# Minibinder variants against a Thalassobaculum ECF sigma factor

The target was an RNA polymerase sigma-70 factor of the ECF subfamily, from Thalassobaculum.

Target sequence: MVTSSEILDHVHQLRRYARLLCGSPVGADDLVQATLEKAVRNAGRFVDGRNLRVWLFSIMHNTFRSTIRESRSRRDRETSWFAHAASTVAGGQEASVELSRVLGAIAQLPPQQREVLLLVSVEGFGTDEIALAMDIPVGTVRSRLARGREALRRLLEDDDSSVTPFTVVGGRDVH

Starting binder sequence: SNEPLSEEEFLDAPAQWVVVWGMYLILSAGKTLDEALALIRKELEKAVAAQPQPKEATETLMALVEAQLKQNIEIDKAENQ

A model of the two together, with the target as the first chain:
Amino acid sequence: MVTSSEILDHVHQLRRYARLLCGSPVGADDLVQATLEKAVRNAGRFVDGRNLRVWLFSIMHNTFRSTIRESRSRRDRETSWFAHAASTVAGGQEASVELSRVLGAIAQLPPQQREVLLLVSVEGFGTDEIALAMDIPVGTVRSRLARGREALRRLLEDDDSSVTPFTVVGGRDVH
Amino acid sequence: SNEPLSEEEFLDAPAQWVVVWGMYLILSAGKTLDEALALIRKELEKAVAAQPQPKEATETLMALVEAQLKQNIEIDKAENQ
């Protein structure tokens, strides 16, 4: 049996994932609270020996799917969270332009590909764990991960097209 | 008007994105782990420059990023075997 204290130990990870799902800190806090309430209410149904984190993320994922049907227009207005986060990280200067490019590229991914990519890369989930949490075939998880990585590669390589020579050659023109 | 990220959330956000970027560098752009970590450090130092303890924040983030990249590389190897 899982305790409320054990559930609350994951609140930081749940908040991080909720922000990714919602694209907004405000919607994310509502999702975290709803997830925690459901987890505490259903704590007696948790089977000892199962992965508590996978169970909690499953609850959040299912809660989010219900919420997204209700809040489509609000989600559109809140898609700027990634742009806000990039501005906050960069400190309003051009410092860390590359990090802002990476954030922008991730924000452009299809949501299903971005979700799997971040669960693997940030939360350290294996593809089998994601398949269980989302109730989808593991082959679907693997294909979303592969497509997400490919889409990210294309977005980041396109920005490398303006290569500027930064070294002055001490001899004659090389091109 | 959204609230700014908390200090804890600010430190987590760079780690999230640079791990994704690191995997791209390694799997698609032909970088070694050490080359990817060097590029990531350069960007993280810029990102945390305004924080109260930027050197400590950089080292904390780099430790998290390196551990996660190593784990993700092992997952990728296992799934391609």

All structures and effects on binding described here were computed, not measured.

## The edges of helices 3 and 2

The first step, E79W in binder helix 3, was predicted to be neutral, so the starting design remained the reference. Glu79 had hydrogen-bonded to target Thr127, whereas the tryptophan lay against target Arg142. Trading one partner for another, with some helix 1 packing also lost, brought no net advantage.

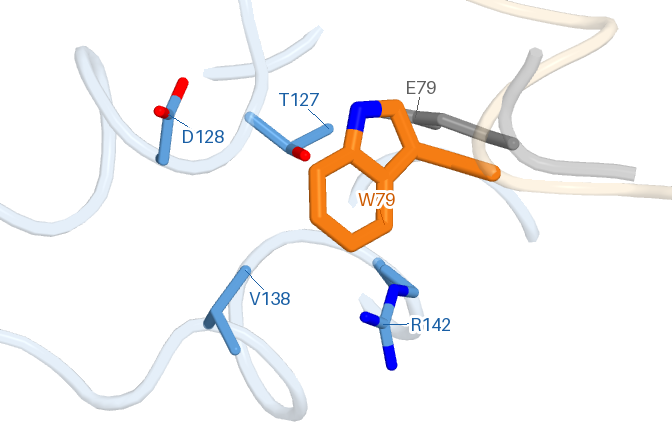
E79W near target Thr127 and Arg142, with the old side chain in gray, the new one in orange and target residues in blue. Throughout, dashed lines are the polar contacts of just the one model drawn; the discussion ignores those that don't recur across predictions.

K46W, in helix 2, was strongly disfavored by the calculation. Lys46 had only grazed Ser96 in a target loop, and the variant could not be placed on the target with confidence. An indole may have been too bulky beside that loop, but there were no reliable contacts to check.

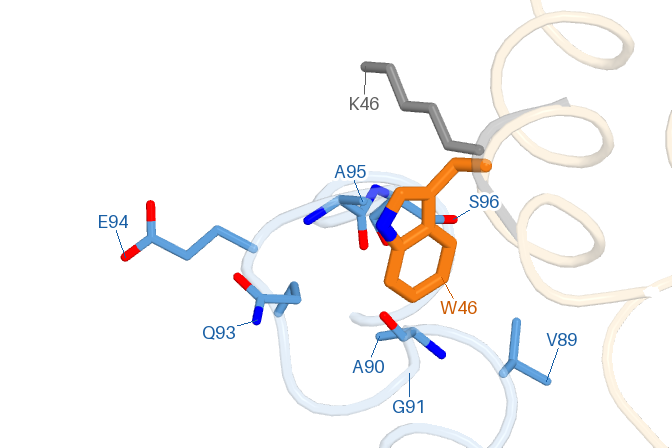
K46W laid onto the reference pose, beside target Gln93, Glu94, Ala95 and Ser96.

## The middle of helix 1

With W17A, computed binding went up sharply, and this variant became the reference. Trp17 had touched target Leu20, Trp81, Phe82, Leu103 and Ile106; alanine kept only Leu103. However, binder Ala13 now met target Trp81 and Phe82, and binder Glu9 also reached Trp81, while contacts with target His12 disappeared. The large ring had probably kept the helix from settling against this hydrophobic surface, despite its many partners.

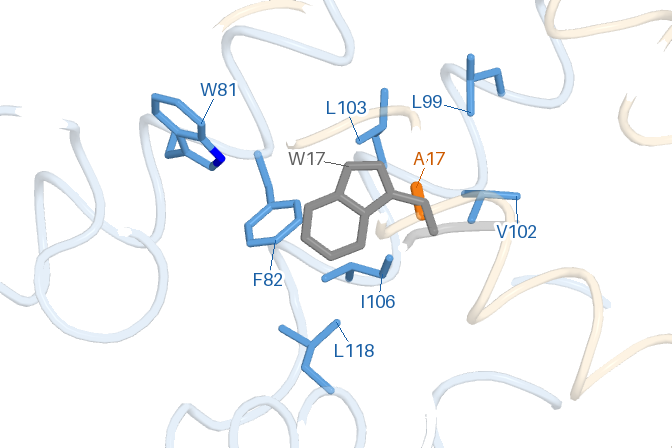
W17A among target Trp81, Phe82, Leu103 and Ile106.

A13S, one turn away, was predicted to be strongly deleterious. Serine retained target Trp81 but lost Phe82, and binder Phe10 came away from target Thr88. A hydroxyl is costly to bury without a hydrogen-bond partner, which may explain why so small a change mattered against these aromatic rings.

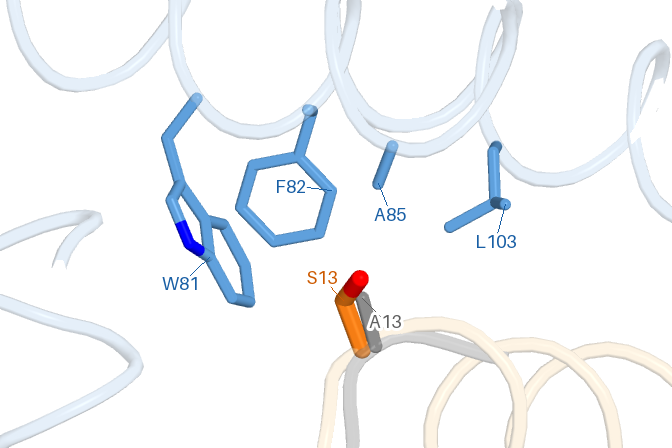
A13S beside target Trp81, Phe82 and Ala85.

W21Y was computed to be unfavorable. Like the tryptophan, tyrosine rested on target Glu98 and Val102, and the only loss was between binder Glu9 and target Trp81. The contacts explained little, although the smaller ring may have covered the site less well.

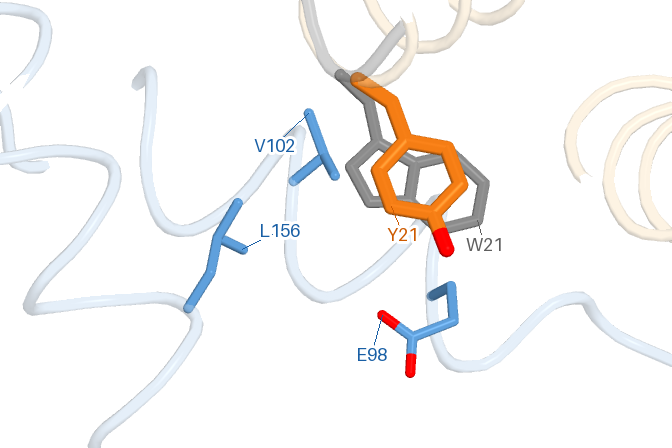
W21Y with target Glu98, Val102 and Leu156.

W21H also lowered computed binding. Histidine held on to target Val102 but no longer reached Glu98, and binder Glu9 again left target Trp81. A small, polar imidazole seemed a poor substitute for the broad face of an indole.

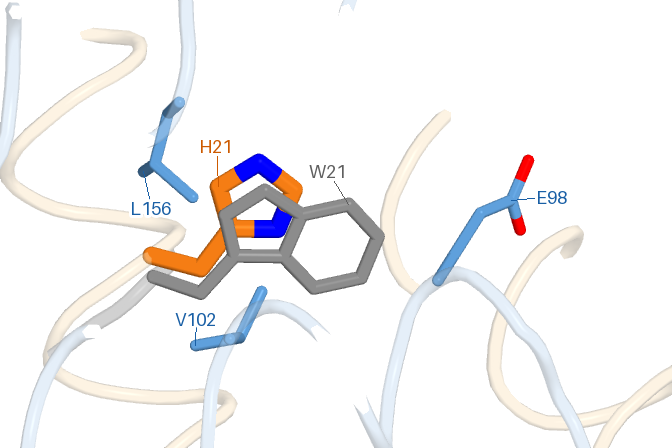
W21H with target Glu98, Val102 and Leu156.

## Polar contacts on helices 3 and 2

N72E, in helix 3, was expected to hurt considerably. Asn72 had hydrogen-bonded to the backbone of target Ser121. Glutamate lost that bond, lay against target Val120 and Ser121, and formed a salt bridge with target Arg149. Binder Ile75 also left target Gly124, and binder Glu79 lost its bond to the target Thr127 backbone. The new charge pair apparently could not replace an amide, which can donate a hydrogen bond where a carboxylate cannot.

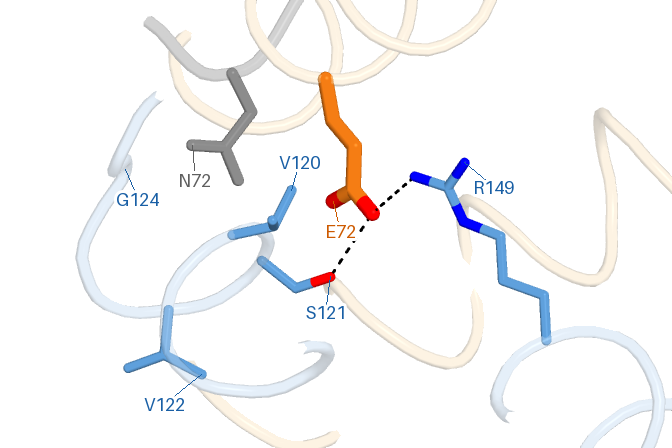
N72E near target Val120, Ser121, Gly124 and Arg149.

Computed binding fell steeply with E43R in helix 2. Glu43 had hydrogen-bonded to target Ser96, including a backbone bond, and leaned on target Glu98. The arginine variant gave no trustworthy pose, so any explanation was tentative: its length or reversed charge may have been incompatible with this site, despite the acidic neighbor.

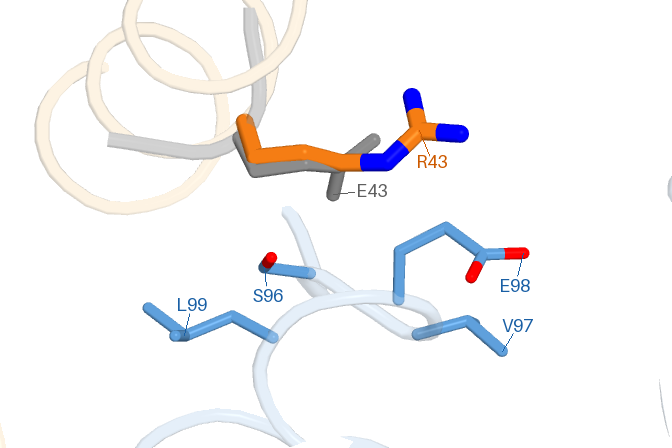
E43R superimposed on the reference pose, near target Ser96, Glu98 and Leu99.

The calculation disfavored the next step, K46Y. In the current reference, Lys46 lay along target Glu94 and Ser96, whereas tyrosine touched Ala95 and Ser96. Together with the tryptophan result, this suggested that the loop suited a flexible, positively charged side chain better than a rigid aromatic one.

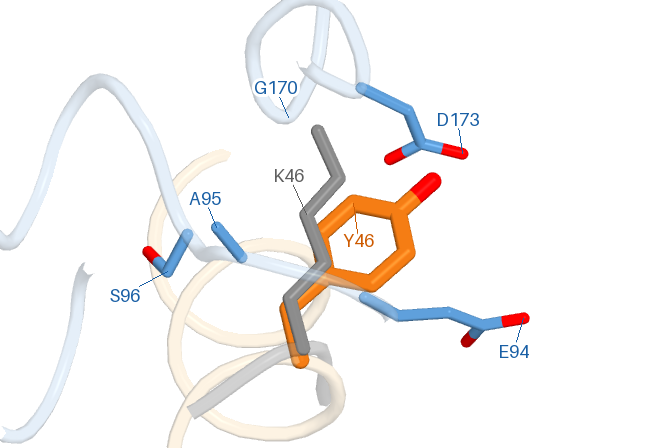
K46Y beside target Glu94, Ala95 and Ser96.

E43L was predicted to be deleterious. Leucine sat against target Glu98 and Leu99 but gave up all hydrogen bonding to Ser96, and binder Lys46 lost that serine too. Extra packing, here and elsewhere, evidently did not compensate for the looser hold on the loop.

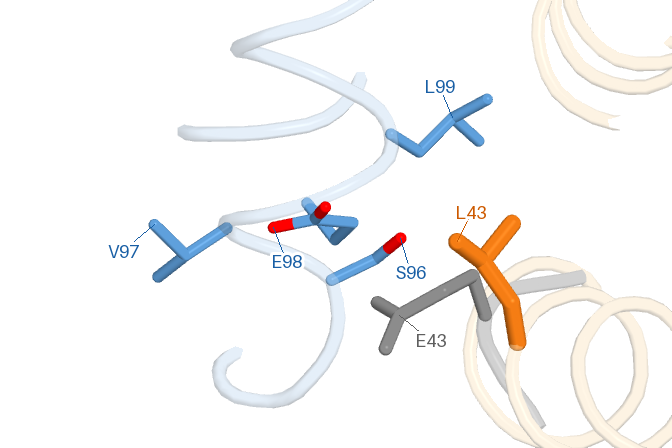
E43L near target Ser96, Glu98 and Leu99.

E43A left computed binding about where it was and was not kept. Alanine lost the side-chain bond to target Ser96 and the contact with Glu98, yet preserved the backbone hydrogen bond to Ser96. The carboxylate therefore looked dispensable, and leucine and arginine may have suffered mainly because they disturbed the close approach of the backbone.

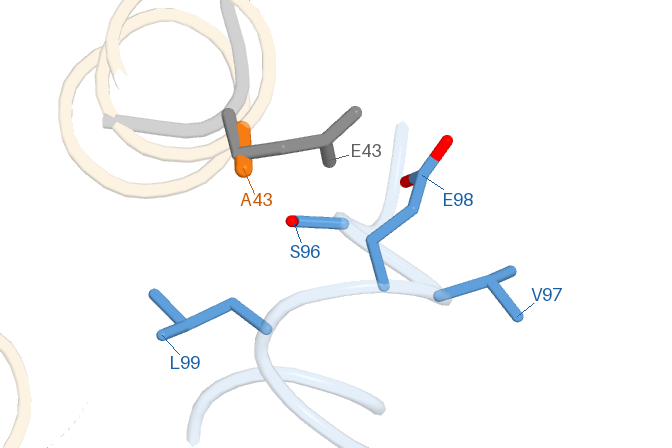
E43A near target Ser96, Val97 and Glu98.

## The flanks of helix 1

W21F was expected to hurt. Phenylalanine kept target Val102 but lost Glu98; binder Val18 gained target Leu99, while binder Glu9 lost target Trp81. Since even a fully nonpolar ring fell short, the size and shape of tryptophan seemed to matter beyond hydrophobicity alone.

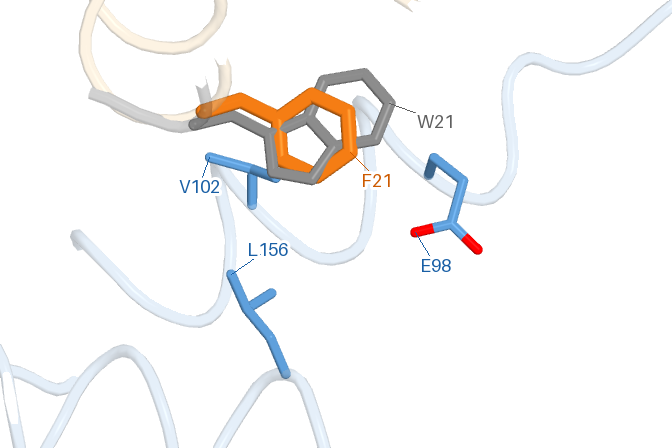
W21F with target Glu98, Val102 and Leu156.

A15F was predicted to be beneficial and joined W17A in the reference. Ala15 had made no consistent contact, whereas phenylalanine reached target Val122. Binder Gln16, Val19 and Tyr24 also gained contacts with target Arg16, Val122 and Glu157, respectively, although binder Phe10 lost target Thr88. The ring probably covered nonpolar surface beyond the reach of a methyl group.

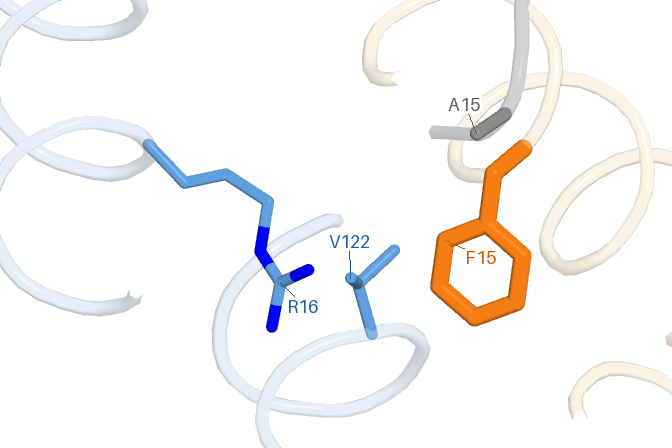
A15F beside target Arg16 and Val122.

W21R was computed to be highly unfavorable. Arginine still touched target Glu98 and Val102 and even formed a salt bridge with the glutamate. However, binder Ala13 lost target Trp81 and Phe82, and binder Val19 lost target Val122, while new contacts appeared at target Leu99 and Arg19. This pattern suggested that the helix sat differently without the indole, at a cost that charge pairing did not repay.

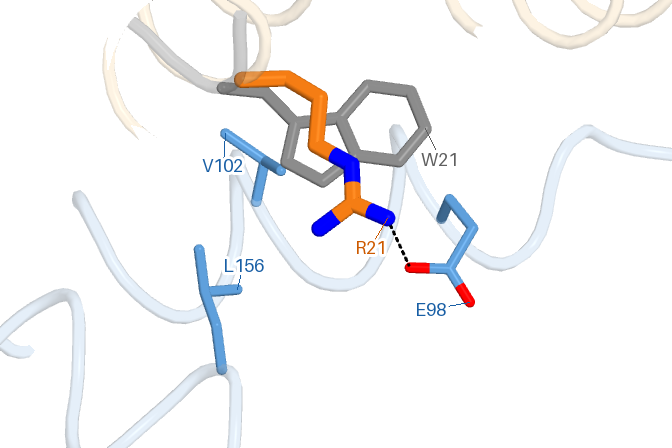
W21R with target Glu98, Val102 and Leu156.

Q16T was neutral in the calculation, leaving the reference unchanged. Gln16 had spanned target Arg16, Phe82 and Val122, and the shorter threonine kept only Val122. New packing of binder Ala17 and Val18 against target Leu99 may have offset the losses.

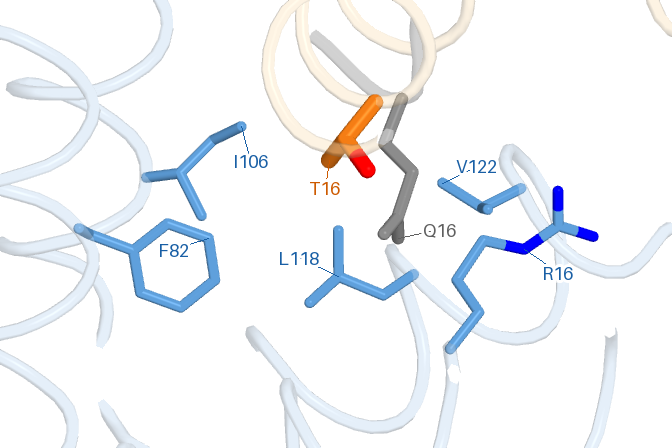
Q16T among target Arg16, Phe82 and Val122.

## The N-terminal loop and the length of helix 1

L5V made no appreciable difference to predicted binding and was not carried forward. Neither leucine nor valine engaged the target consistently from this binder loop, so a conservative mutation presumably had little to disturb.

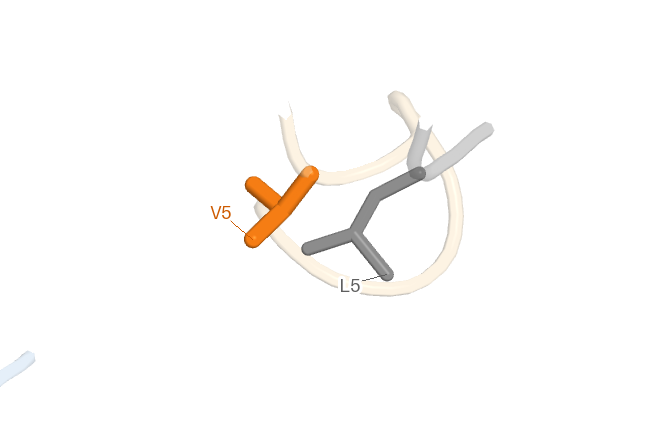
L5V with the old binder laid onto the new pose and no target residue near enough to draw.

P14L was favored by the calculation and entered the reference. Pro14 had only brushed target Leu99 and Leu103, whereas leucine rested on target Val89. The binder's loop also engaged, with Glu3 making a backbone hydrogen bond to target His84 and binder Leu5 meeting target Trp81 and His84. Some contacts with target Phe82, Val122 and Glu157 were lost. The benefit could have come from the larger nonpolar side chain, from restoring a backbone NH to the helix, or from both.

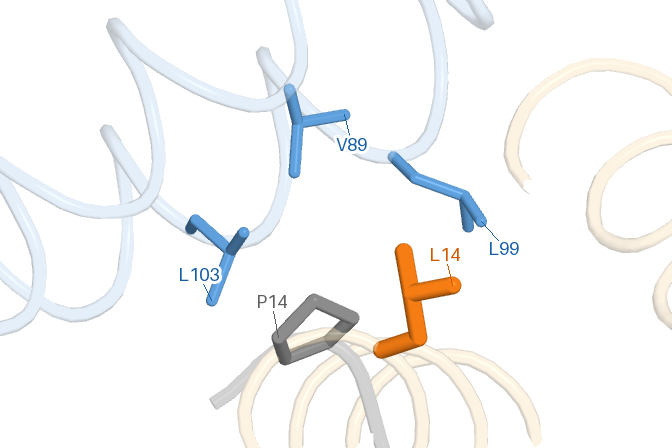
P14L near target Val89, Leu99 and Leu103.

L27R was predicted to be neutral, and the reference stood. Both side chains lay against target Arg149, but arginine brought like charges together. Binder Glu79 lost target Thr127, while binder Glu8 gained a salt bridge with target Arg19, perhaps balancing the cost.

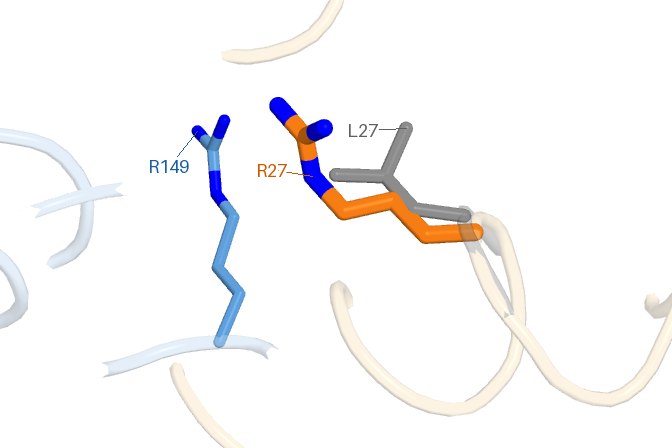
L27R beside target Arg149.

## The interface as a whole

The best design was P14L+A15F+W17A, with a confidently modelled interface and computed binding far above that of the start.

Its sequence: SNEPLSEEEFLDALFQAVVVWGMYLILSAGKTLDEALALIRKELEKAVAAQPQPKEATETLMALVEAQLKQNIEIDKAENQ

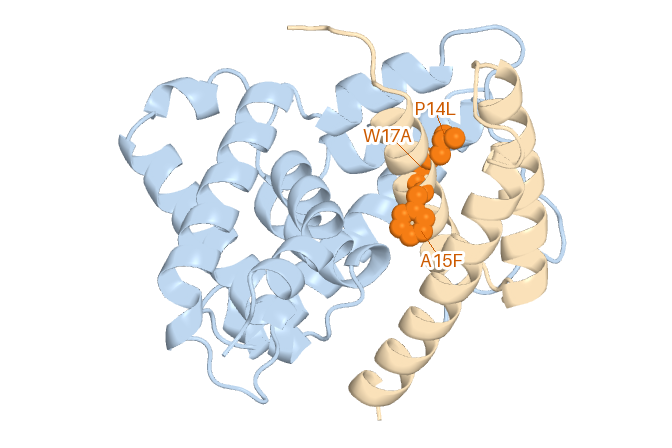
The final complex, with the target in pale blue, the binder in pale orange and the side chains of P14L+A15F+W17A as orange spheres.

The predictions favored a largely nonpolar helix 1 with side chains sized to each site. On the binder, that meant alanine at positions 13 and 17, facing target Trp81 and Leu103; leucine at 14 for target Val89; and phenylalanine at 15 for target Val122. Binder Trp21, lying across target Glu98, Leu99 and Val102, outranked every replacement tried.

Around this core, the calculation preferred a binder with an amide at 72 for the target Ser121 backbone, a flexible lysine at 46, and glutamate or alanine at 43 beside target Ser96. Binder positions 5, 16, 27 and 79 each tolerated the one mutation tested. The predictions argued against tryptophan at 17, a hydroxyl at 13, proline at 14, aromatics at 46, and leucine or arginine at 43, and against giving up the indole at 21 or the amide at 72 for a salt bridge.